The target was a DUF305 domain-containing protein from Hyphomicrobiales.

Target sequence: MTMDHGAMAPAATARTPADKAFAASNEEMMKGMEVKPSGDPDRDFVAMMLPHHRGAVEMAKVELQYGKDPELRKLAADIVKAQAVEIAQMQAWQGKRGK

Starting minibinder sequence: NVEIDRIRRQMLEAADRMQADQAERQYYANQLRAAREAGDEAGIRRAERELRRVKRRLRRHIRRFSRLQDRLERADERARLFPEEDARRNAALQ

Structure prediction before any mutation:
């Protein structure tokens, strides 16, 4: 084993603005997905999927802002639109419930 | 590329408006659920009206985002296929 205590590699993380933005979106998504079980899998699915989809939109926005590849920029834009539809569907479901 | 960067900023602004609409929808969805649980008929009707209003506004913001996406795709294609013309267009936008 060759561990170097005096020159531990810096974390290979958030070095650029894009790195920081991806890390922030992931952290917020994971915090929102920490859902306490309600005993109702439909409620839990929506409670977890809403923050997941919002995190996906935030990651897509990072690609739109910092990305260099036109194919990935198109994919990111498509994700923003698709996720907006799915978020709306889940929110509508939440509003219909009378329990 | 100035043109592409401007379109990307406009798309980010449109996405922000869509997200604000989604947050407002969340608020009224929660209010609708609570009104139904309480049997609050006036609250139900109010929440449903607000949800319809947000739905129409979100649709308009999605359409703007889609038009900006079309513009971005054309600008990306121009930059790839016609680099001299693309360079002149971007210089003129400074």
């Amino acid at each position: 084993m060759t561990m170097d205590h005096g020159a531990m590699a810096p974390a290979a993380t958030a070095r650029t603005p894009a790195d920081k933005a991806f890390a922030a979106s992931n952290e917020e998504m994971m915090k929102g997905m920490e859902v306490k079980p309600s005993g109702d899998p439909d409620r839990d699915f929506v409670a977890m999927m809403l923050p997941h989809h919002r995190g996906a939109v935030e990651m897509a926005k990072v690609e739109l802002q910092y990305g260099k590849d036109p194919e990935l920029r198109k994919l990111a834009a498509d994700i923003v639109k698709a996720q907006a539809v799915e978020i709306a569907q889940m929110q509508a479901w939440q509003g219909k419930r009378g329990k | 590329n100035v043109e592409i960067d401007r379109i990307r900023r406009q798309m980010l602004e449109a996405a922000d408006r869509m997200q604000a609409d989604q947050a407002e929808r969340q608020y009224y969805a929660n209010q609708l659920r609570a009104a139904r649980e309480a049997g609050d008929e006036a609250g139900i009707r109010r929440a449903e009206r607000e949800l319809r209003r947000v739905k129409r506004r979100l649709r308009r913001h999605i359409r703007r985002f889609s038009r900006l996406q079309d513009r971005l795709e054309r600008a990306d294609e121009r930059a790839r296929l016609f680099p001299e013309e693309d360079a002149r267009r971007n210089a003129a936008l400074q």

All structures and effects described here came from computational prediction and may not reflect real binding.

## Design 1

The binder's methionine 11 was mutated to valine and leucine 72 to alanine. Met11 had grazed target Leu64 and Ala77, while Leu72 lay against target Arg73. Predicted affinity fell sharply relative to the parent, the best design so far. Val11 still grazed Leu64, but Ala72 lost contact, and binder Arg8 lost its hydrogen bonds to the target backbone. The smaller side chains may have left Arg8 unsupported.

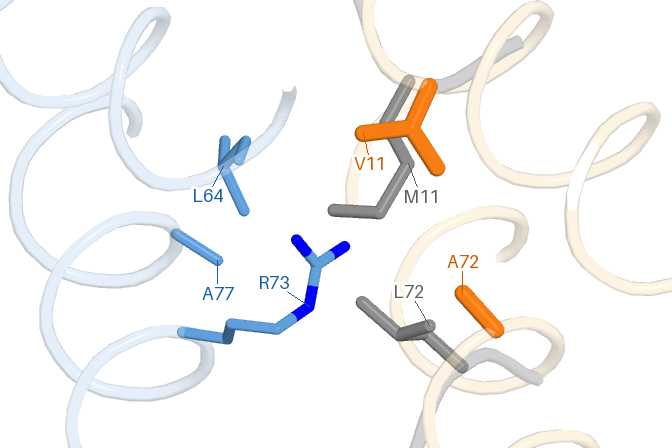
Methionine 11 to valine and leucine 72 to alanine near target Leu64, Arg73 and Ala77, with old side chains gray, new ones orange and target residues blue. These views use one predicted model apiece and draw its polar contacts as dashes; the discussion ignores those that don't recur across predictions.

## Design 2

Binder glutamine 26 went to asparagine and glutamate 37 to proline. Gln26 had hydrogen-bonded to target Arg54, Gln91 and Gln94; Glu37 had brushed target Gly98. Modelled target engagement was reduced. Asn26 only skimmed Gln91, and Pro37 touched nothing. The shorter amide probably lacked reach, though proline may also have disturbed the helix.

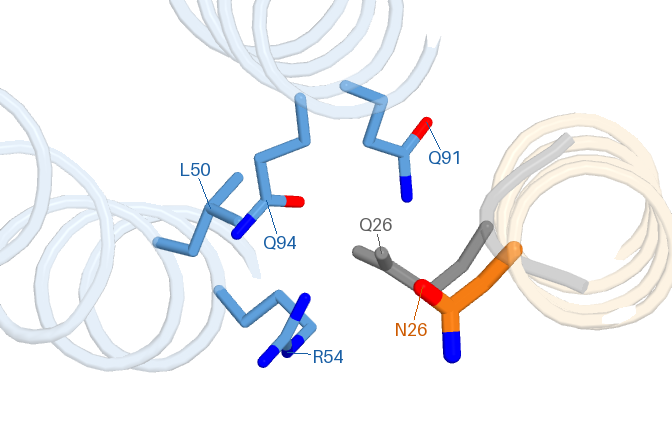
Glutamine 26 to asparagine, with target Arg54, Gln91 and Gln94.

## Design 3

Binder arginine 8 became phenylalanine and isoleucine 62 became alanine. Arg8 had rested on target Arg73 and hydrogen-bonded to the backbone of target Leu64, Gln65 and Gly67; Ile62 had grazed target Ala84. The variant was expected to lose much affinity. No reliable placement emerged. Phenylalanine cannot donate hydrogen bonds to backbone carbonyls, a plausible cause.

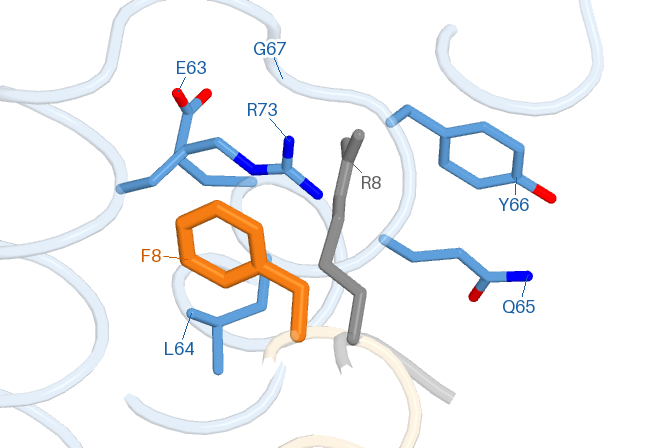
Arginine 8 to phenylalanine, with target Leu64, Gln65, Gly67 and Arg73.

## Design 4

The binder mutations were leucine 12 to glutamate, aspartate 16 to leucine, glutamine 26 to asparagine and leucine 72 to phenylalanine. Leu12 had contacted target Lys61 and Gln65, and Asp16 had salt-bridged Lys61; Gln26 and Leu72 had their partners described above. In the model, this binder badly underperformed the parent. Its position was uncertain, so no single mutation could be blamed.

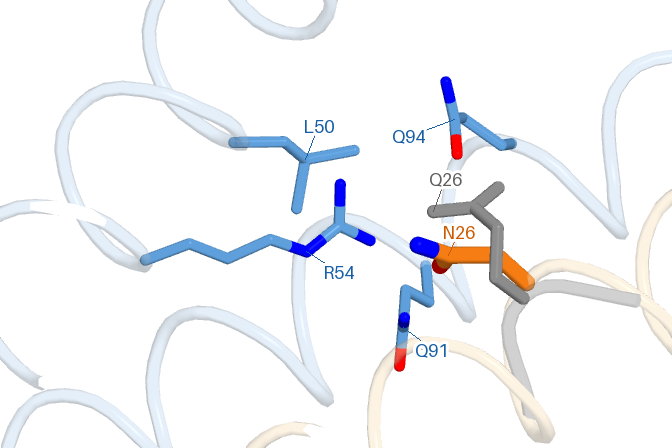
Glutamine 26 to asparagine, overlaid on the parent's pose, with target Arg54, Gln91 and Gln94.

## Design 5

Binder arginine 33 went to glutamine, phenylalanine 65 to isoleucine, glutamine 69 to methionine and leucine 72 to methionine. On the target, Arg33 had touched Arg97, and Phe65 had covered Leu64, Ala77, Val80 and Lys81. Gln69 had hydrogen-bonded to Asp78 and Lys81, and Leu72 had met Arg73. Binding was predicted to be far looser. The binder docked differently, with Met69 against target Arg54 and Val57 and Met72 against target Gln91. Changing neighboring contacts together probably undermined the second helix's placement.

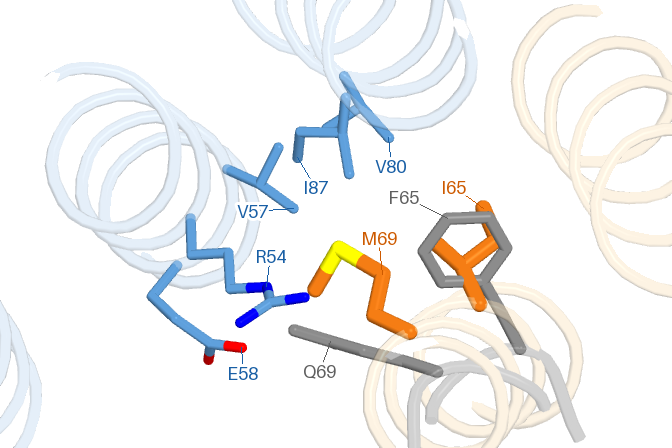
Glutamine 69 to methionine and phenylalanine 65 to isoleucine, with the parent overlaid on the new pose near target Arg54, Val57 and Val80.

## Design 6

Binder isoleucine 4 became methionine and aspartate 76 became serine. Ile4 had brushed target Arg73, which Asp76 salt-bridged while touching target Pro70. The variant showed reduced predicted binding. Met4 lost contact, Ser76 only skimmed Pro70, and binder Arg8 lost some backbone bonds. Without the acid, repulsion between Arg8 and Arg73 may have mattered more.

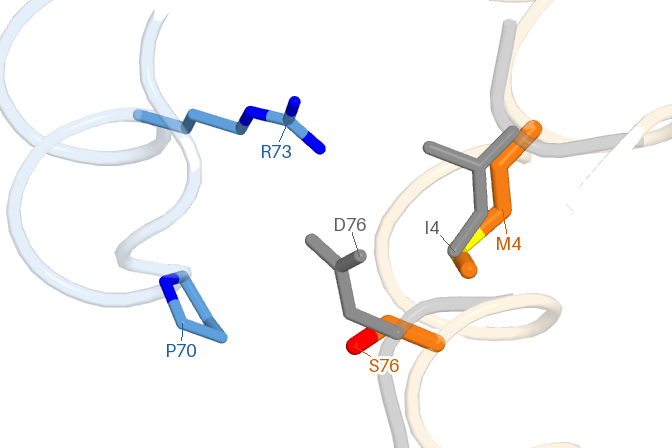
Aspartate 76 to serine and isoleucine 4 to methionine, with target Pro70 and Arg73.

## Design 7

Binder methionine 18 went to tyrosine and glutamine 22 to asparagine. Met18 had contacted target Val80; Gln22 had touched target Ile87 and made a backbone hydrogen bond with target Gln91. Computed affinity decreased. Tyr18 settled on target Ala84 and Val85, and Asn22 bonded to Gln91, but binder Ala15 and Gln19 lost packing against target Lys61. The bulky ring may have nudged the first helix away.

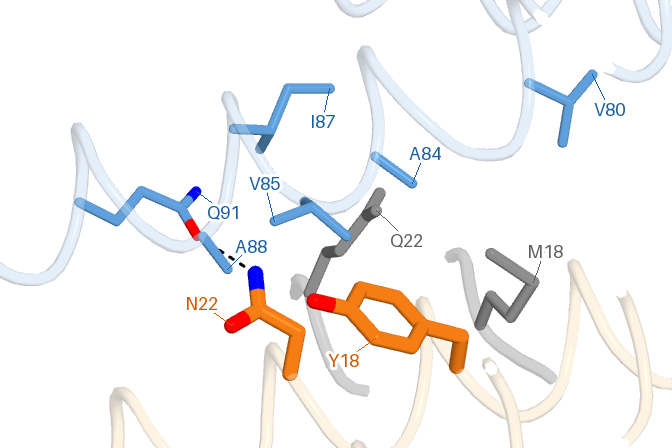
Glutamine 22 to asparagine and methionine 18 to tyrosine, with target Val80, Ala84, Val85 and Gln91.

## Design 8

The binder mutations were isoleucine 4 to methionine, arginine 36 to tyrosine, glutamate 37 to aspartate and glutamate 73 to aspartate. Ile4 and Glu37 had been peripheral. Arg36 had hydrogen-bonded to the backbone of target Gly95, and Glu73 had salt-bridged target Lys74. Predicted engagement declined. Tyr36 moved onto target Arg97, Asp73 lost contact, and binder Arg8's backbone bonds vanished. Aspartate was probably too short for Lys74.

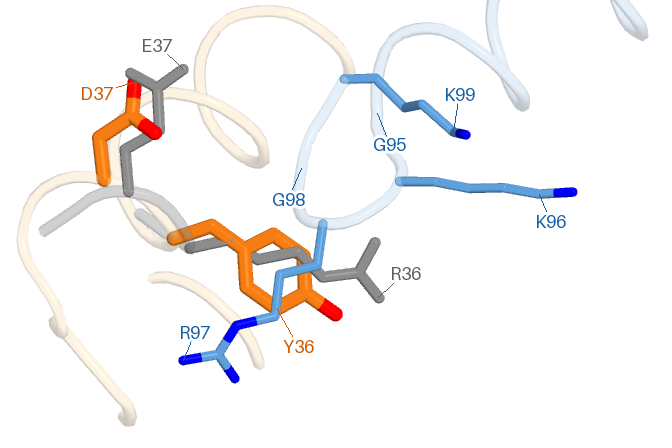
Arginine 36 to tyrosine and glutamate 37 to aspartate, with target Gly95, Lys96, Arg97 and Gly98.

## Design 9

Binder arginine 8 became glutamine and aspartate 76 became glutamate. Arg8 had bonded to the target backbone, and Asp76 had paired with target Arg73. The variant was expected to lose affinity. Glu76 preserved the salt bridge, whereas Gln8 merely grazed target Leu64 and Arg73, pointing to arginine's lost hydrogen bonds as the likelier cause.

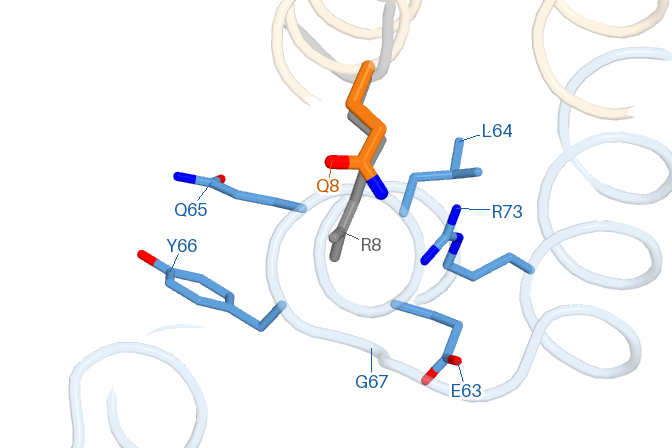
Arginine 8 to glutamine, with target Leu64, Gln65, Gly67 and Arg73.

## Design 10

Binder arginine 8 went to histidine, arginine 25 to glutamine, glutamine 26 to aspartate and arginine 36 to methionine. Arg25 had lain against target Ala88 and Gln91; the others had supplied the hydrogen bonds already described. The modelled binder fell far short of the parent. Gln25 kept its partners, and His8 bonded to target Arg73 and the Leu64 backbone but missed Gln65 and Gly67. Asp26 and Met36 made no hydrogen bonds to the target, so the losses probably accumulated.

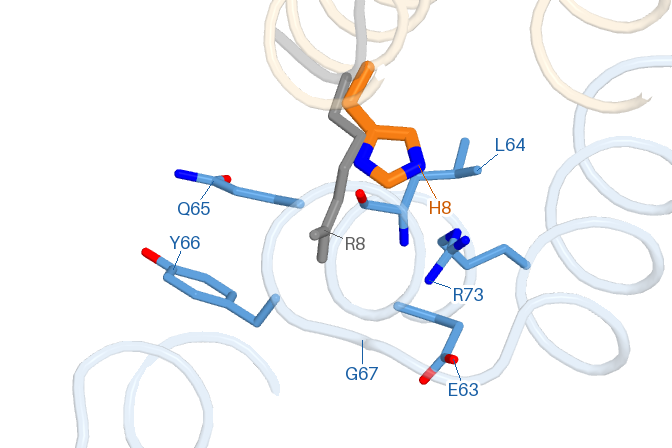
Arginine 8 to histidine, with target Leu64, Gln65, Gly67 and Arg73.

## Design 11

The binder mutations were alanine 29 to serine, arginine 33 to phenylalanine, serine 66 to leucine and glutamine 69 to arginine. On the target, Ala29 had touched Gln91 and Arg33 had touched Arg97. Ser66 had grazed Lys81, and Gln69 had bridged Asp78 and Lys81. Predicted binding was much looser. All stayed in contact, and Arg69 salt-bridged Asp78, but its bond to Lys81 was gone, as were contacts from binder Met18, Arg36 and Phe65. Bulk and positive charge beside Lys81 may have been responsible.

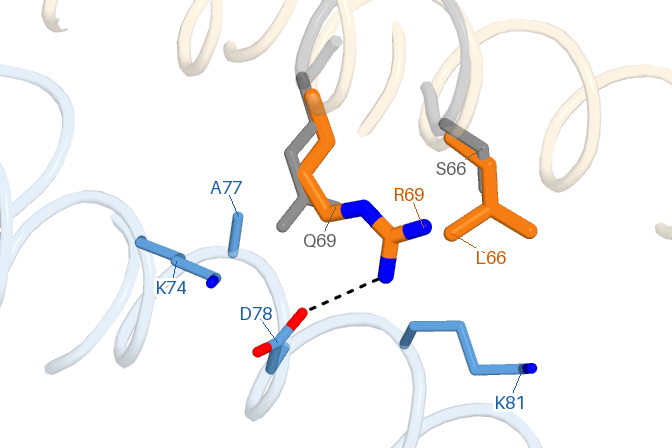
Glutamine 69 to arginine and serine 66 to leucine, with target Ala77, Asp78 and Lys81.

## Design 12

Binder aspartate 16 became leucine, glutamine 22 methionine, arginine 33 aspartate and glutamate 37 phenylalanine. Their main target partners had been Lys61, Ile87, Arg97 and Gly98, respectively. The variant showed greatly reduced binding in the prediction. It found no dependable pose; as in design 4, removing the acid beside Lys61 was one candidate cause.

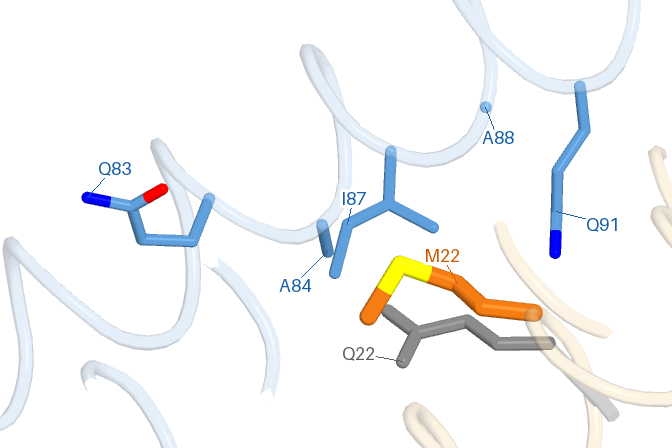
Glutamine 22 to methionine, overlaid on the parent's pose, with target Ile87, Ala88 and Gln91.

## Design 13

Binder leucine 12 went to methionine and aspartate 76 to histidine. Leu12 had rested on target Lys61 and Gln65, and Asp76 had salt-bridged target Arg73. Computed affinity dropped steeply. The docking was unresolved, though histidine's lack of negative charge offered a possible explanation.

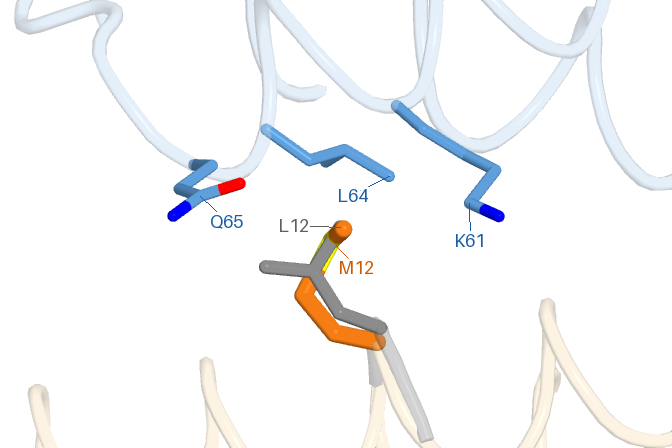
Leucine 12 to methionine, with target Lys61, Leu64 and Gln65.

## Design 14

The binder mutations were arginine 25 to tyrosine, arginine 33 to phenylalanine, arginine 36 to asparagine and phenylalanine 65 to valine. The arginines had lined the target from Ala88 to Arg97, and Phe65 had covered the patch around target Val80. Modelled engagement was comparable to the parent's, and the parent was retained. Val65 touched only target Lys81, but Tyr25 added target Ala92, Phe33 spread across target Gly95, Arg97 and Gly98, and Asn36 kept the Gly95 bond. These gains may have offset the smaller residue at 65.

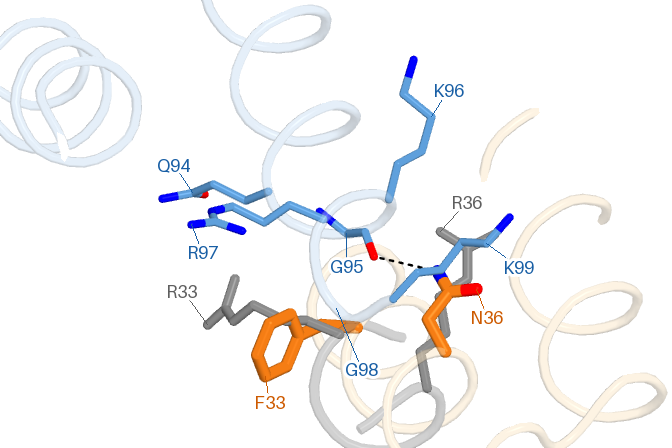
Arginine 33 to phenylalanine and arginine 36 to asparagine, with target Gly95, Arg97, Gly98 and Lys99.

## Design 15

Binder glutamine 22 became serine and lysine 55 became glutamate. Gln22 had contacted target Ile87 and Gln91, while Lys55 had no lasting target contact. The variant was expected to gain affinity and became the parent. Ser22 released Ile87 but kept the backbone bond to Gln91, Glu55 remained out of contact, and binder Ser66 gained a hydrogen bond to target Lys81. A small residue may have eased the fit, although the charge reversal could also have contributed.

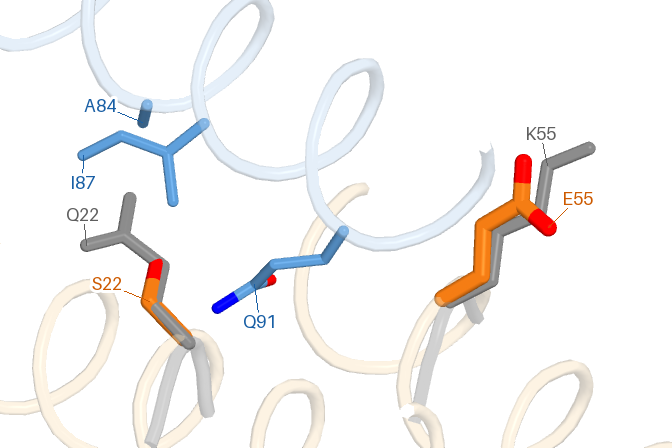
Glutamine 22 to serine and lysine 55 to glutamate, with target Ala84, Ile87 and Gln91.

## Design 16

Binder alanine 15 went to valine, glutamine 19 to glutamate, valine 54 to alanine and arginine 64 to glutamate. Ala15 had touched target Lys61, and Gln19 had touched target Val57 and hydrogen-bonded to target Glu58 and Lys61; the other two lay off the interface. The binder was predicted to outbind the parent and replaced it. Val15 also reached target Val80, and Glu19 salt-bridged Lys61 despite nearby Glu58. Added packing and charge pairing probably helped, though neither was tested alone.

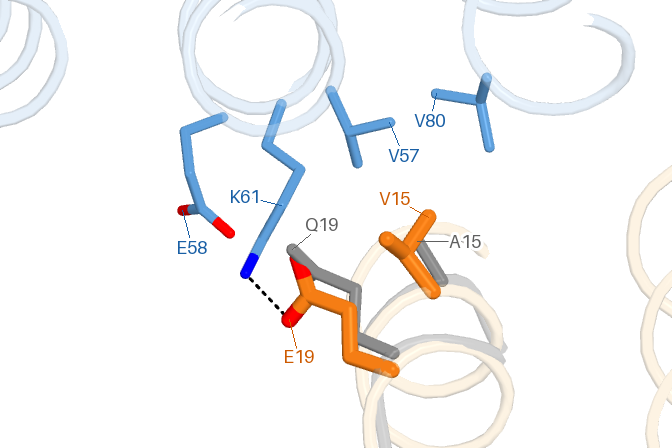
Glutamine 19 to glutamate and alanine 15 to valine, with target Val57, Glu58, Lys61 and Val80.

## Design 17

The binder mutations were leucine 12 to phenylalanine, glutamate 19 to methionine, leucine 32 to phenylalanine and phenylalanine 65 to tyrosine. Leu12 and Glu19 had flanked target Lys61, Leu32 had touched target Gly95, and Phe65 had covered target Leu64 and Val80. Modelled binding was far looser. The rings stayed in contact, but Tyr65 left Leu64, Met19 abandoned Lys61 for target Val57, and binder Gln26 lost target Arg54. The missing salt bridge and extra bulk were plausible causes.

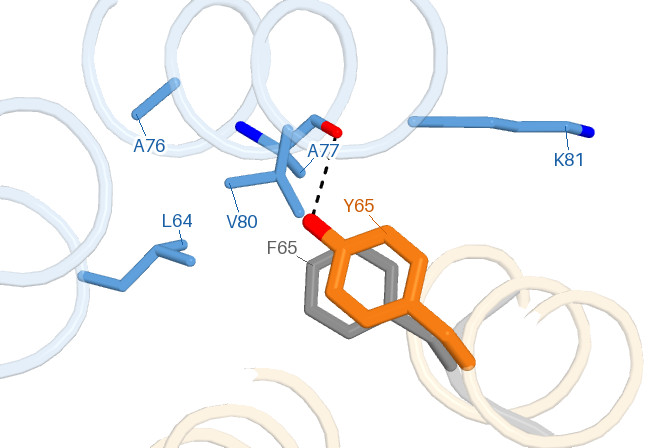
Phenylalanine 65 to tyrosine, with target Leu64, Ala77, Val80 and Lys81.

## Design 18

Binder glutamate 19 became tyrosine and glutamate 73 became aspartate. Glu19 had salt-bridged target Lys61, and Glu73 had lain against target Lys74. The variant showed a large drop in predicted binding. Tyr19 turned to target Arg54, and Asp73 scarcely reached Lys74. Losing contact with both lysines probably contributed.

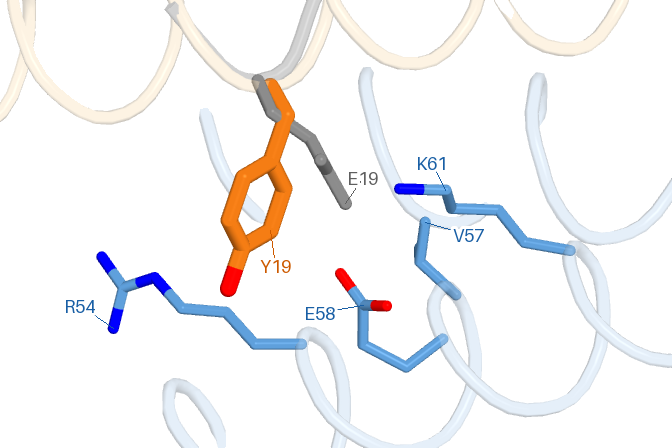
Glutamate 19 to tyrosine, with target Arg54, Val57, Glu58 and Lys61.

## Design 19

Binder arginine 33 went to phenylalanine and glutamate 37 to aspartate. Arg33 had touched target Gly98 and Lys99, and Glu37 had brushed Gly98. Computed affinity roughly matched the parent's, and the mutations were not kept. Phe33 lay on target Arg97 and Gly98, and Asp37 salt-bridged Lys99, but binder Arg36 lost its bond to target Gly95. The exchanges seemed to balance.

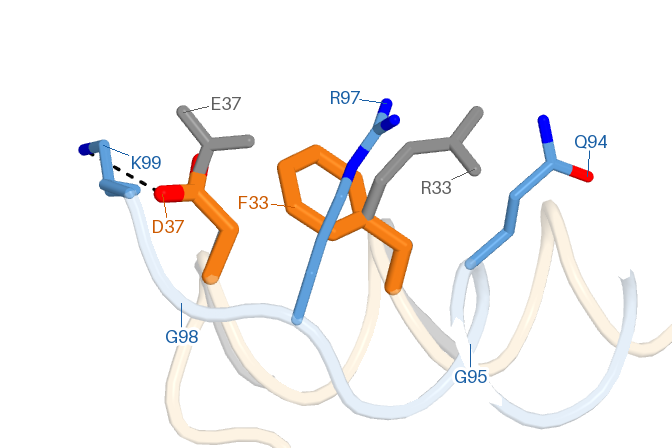
Arginine 33 to phenylalanine and glutamate 37 to aspartate, with target Gly95, Arg97, Gly98 and Lys99.

## The best design and its lessons

Design 16, which included the mutations of design 15, was best overall. It had a confidently modelled interface and was predicted to bind far better than the starting binder.

Final sequence: NVEIDRIRRQMLEAVDRMEADSAERQYYANQLRAAREAGDEAGIRRAERELRRAERRLRRHIREFSRLQDRLERADERARLFPEEDARRNAALQ

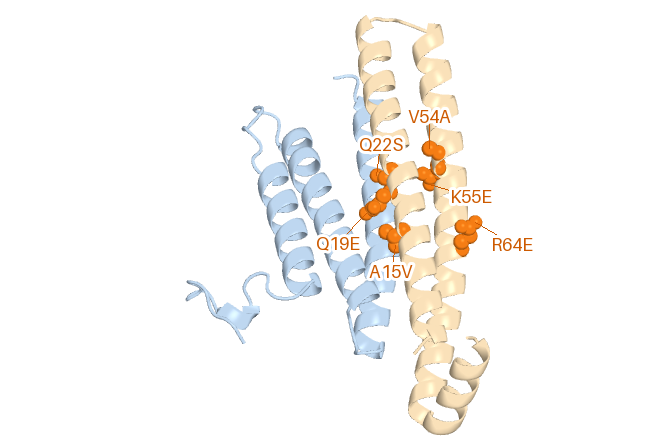
The final complex, with the target pale blue, the binder pale orange and side chains differing from the start as orange spheres.

Because mutations always came in groups, preferences at single positions remained inferences. On the binder's first helix, the predictions favored Arg8 for the backbone of target Leu64, Gln65 and Gly67, and Gln26 for reaching target Arg54, Gln91 and Gln94. Around target Lys61 they favored acids at 16 and 19, with Leu12 and Val15 packing alongside. Met18 against target Val80 and a small serine at 22 completed that face.

On the second helix, they favored Ser66 and Gln69 as neutral hydrogen-bonding partners for target Lys81, Leu72 and Asp76 near target Arg73, and the full length of Glu73 for target Lys74. Phe65 suited the hydrophobic patch around target Val80, though valine was tolerated alongside other changes. Binder positions 25, 33, 36 and 37, facing the target's C-terminal end, allowed some variation.

The predictions argued against replacing Arg8, shortening Gln26 or Glu73, removing the acids facing target Lys61 and Arg73, and introducing aromatic rings at binder positions 12, 18 or 19.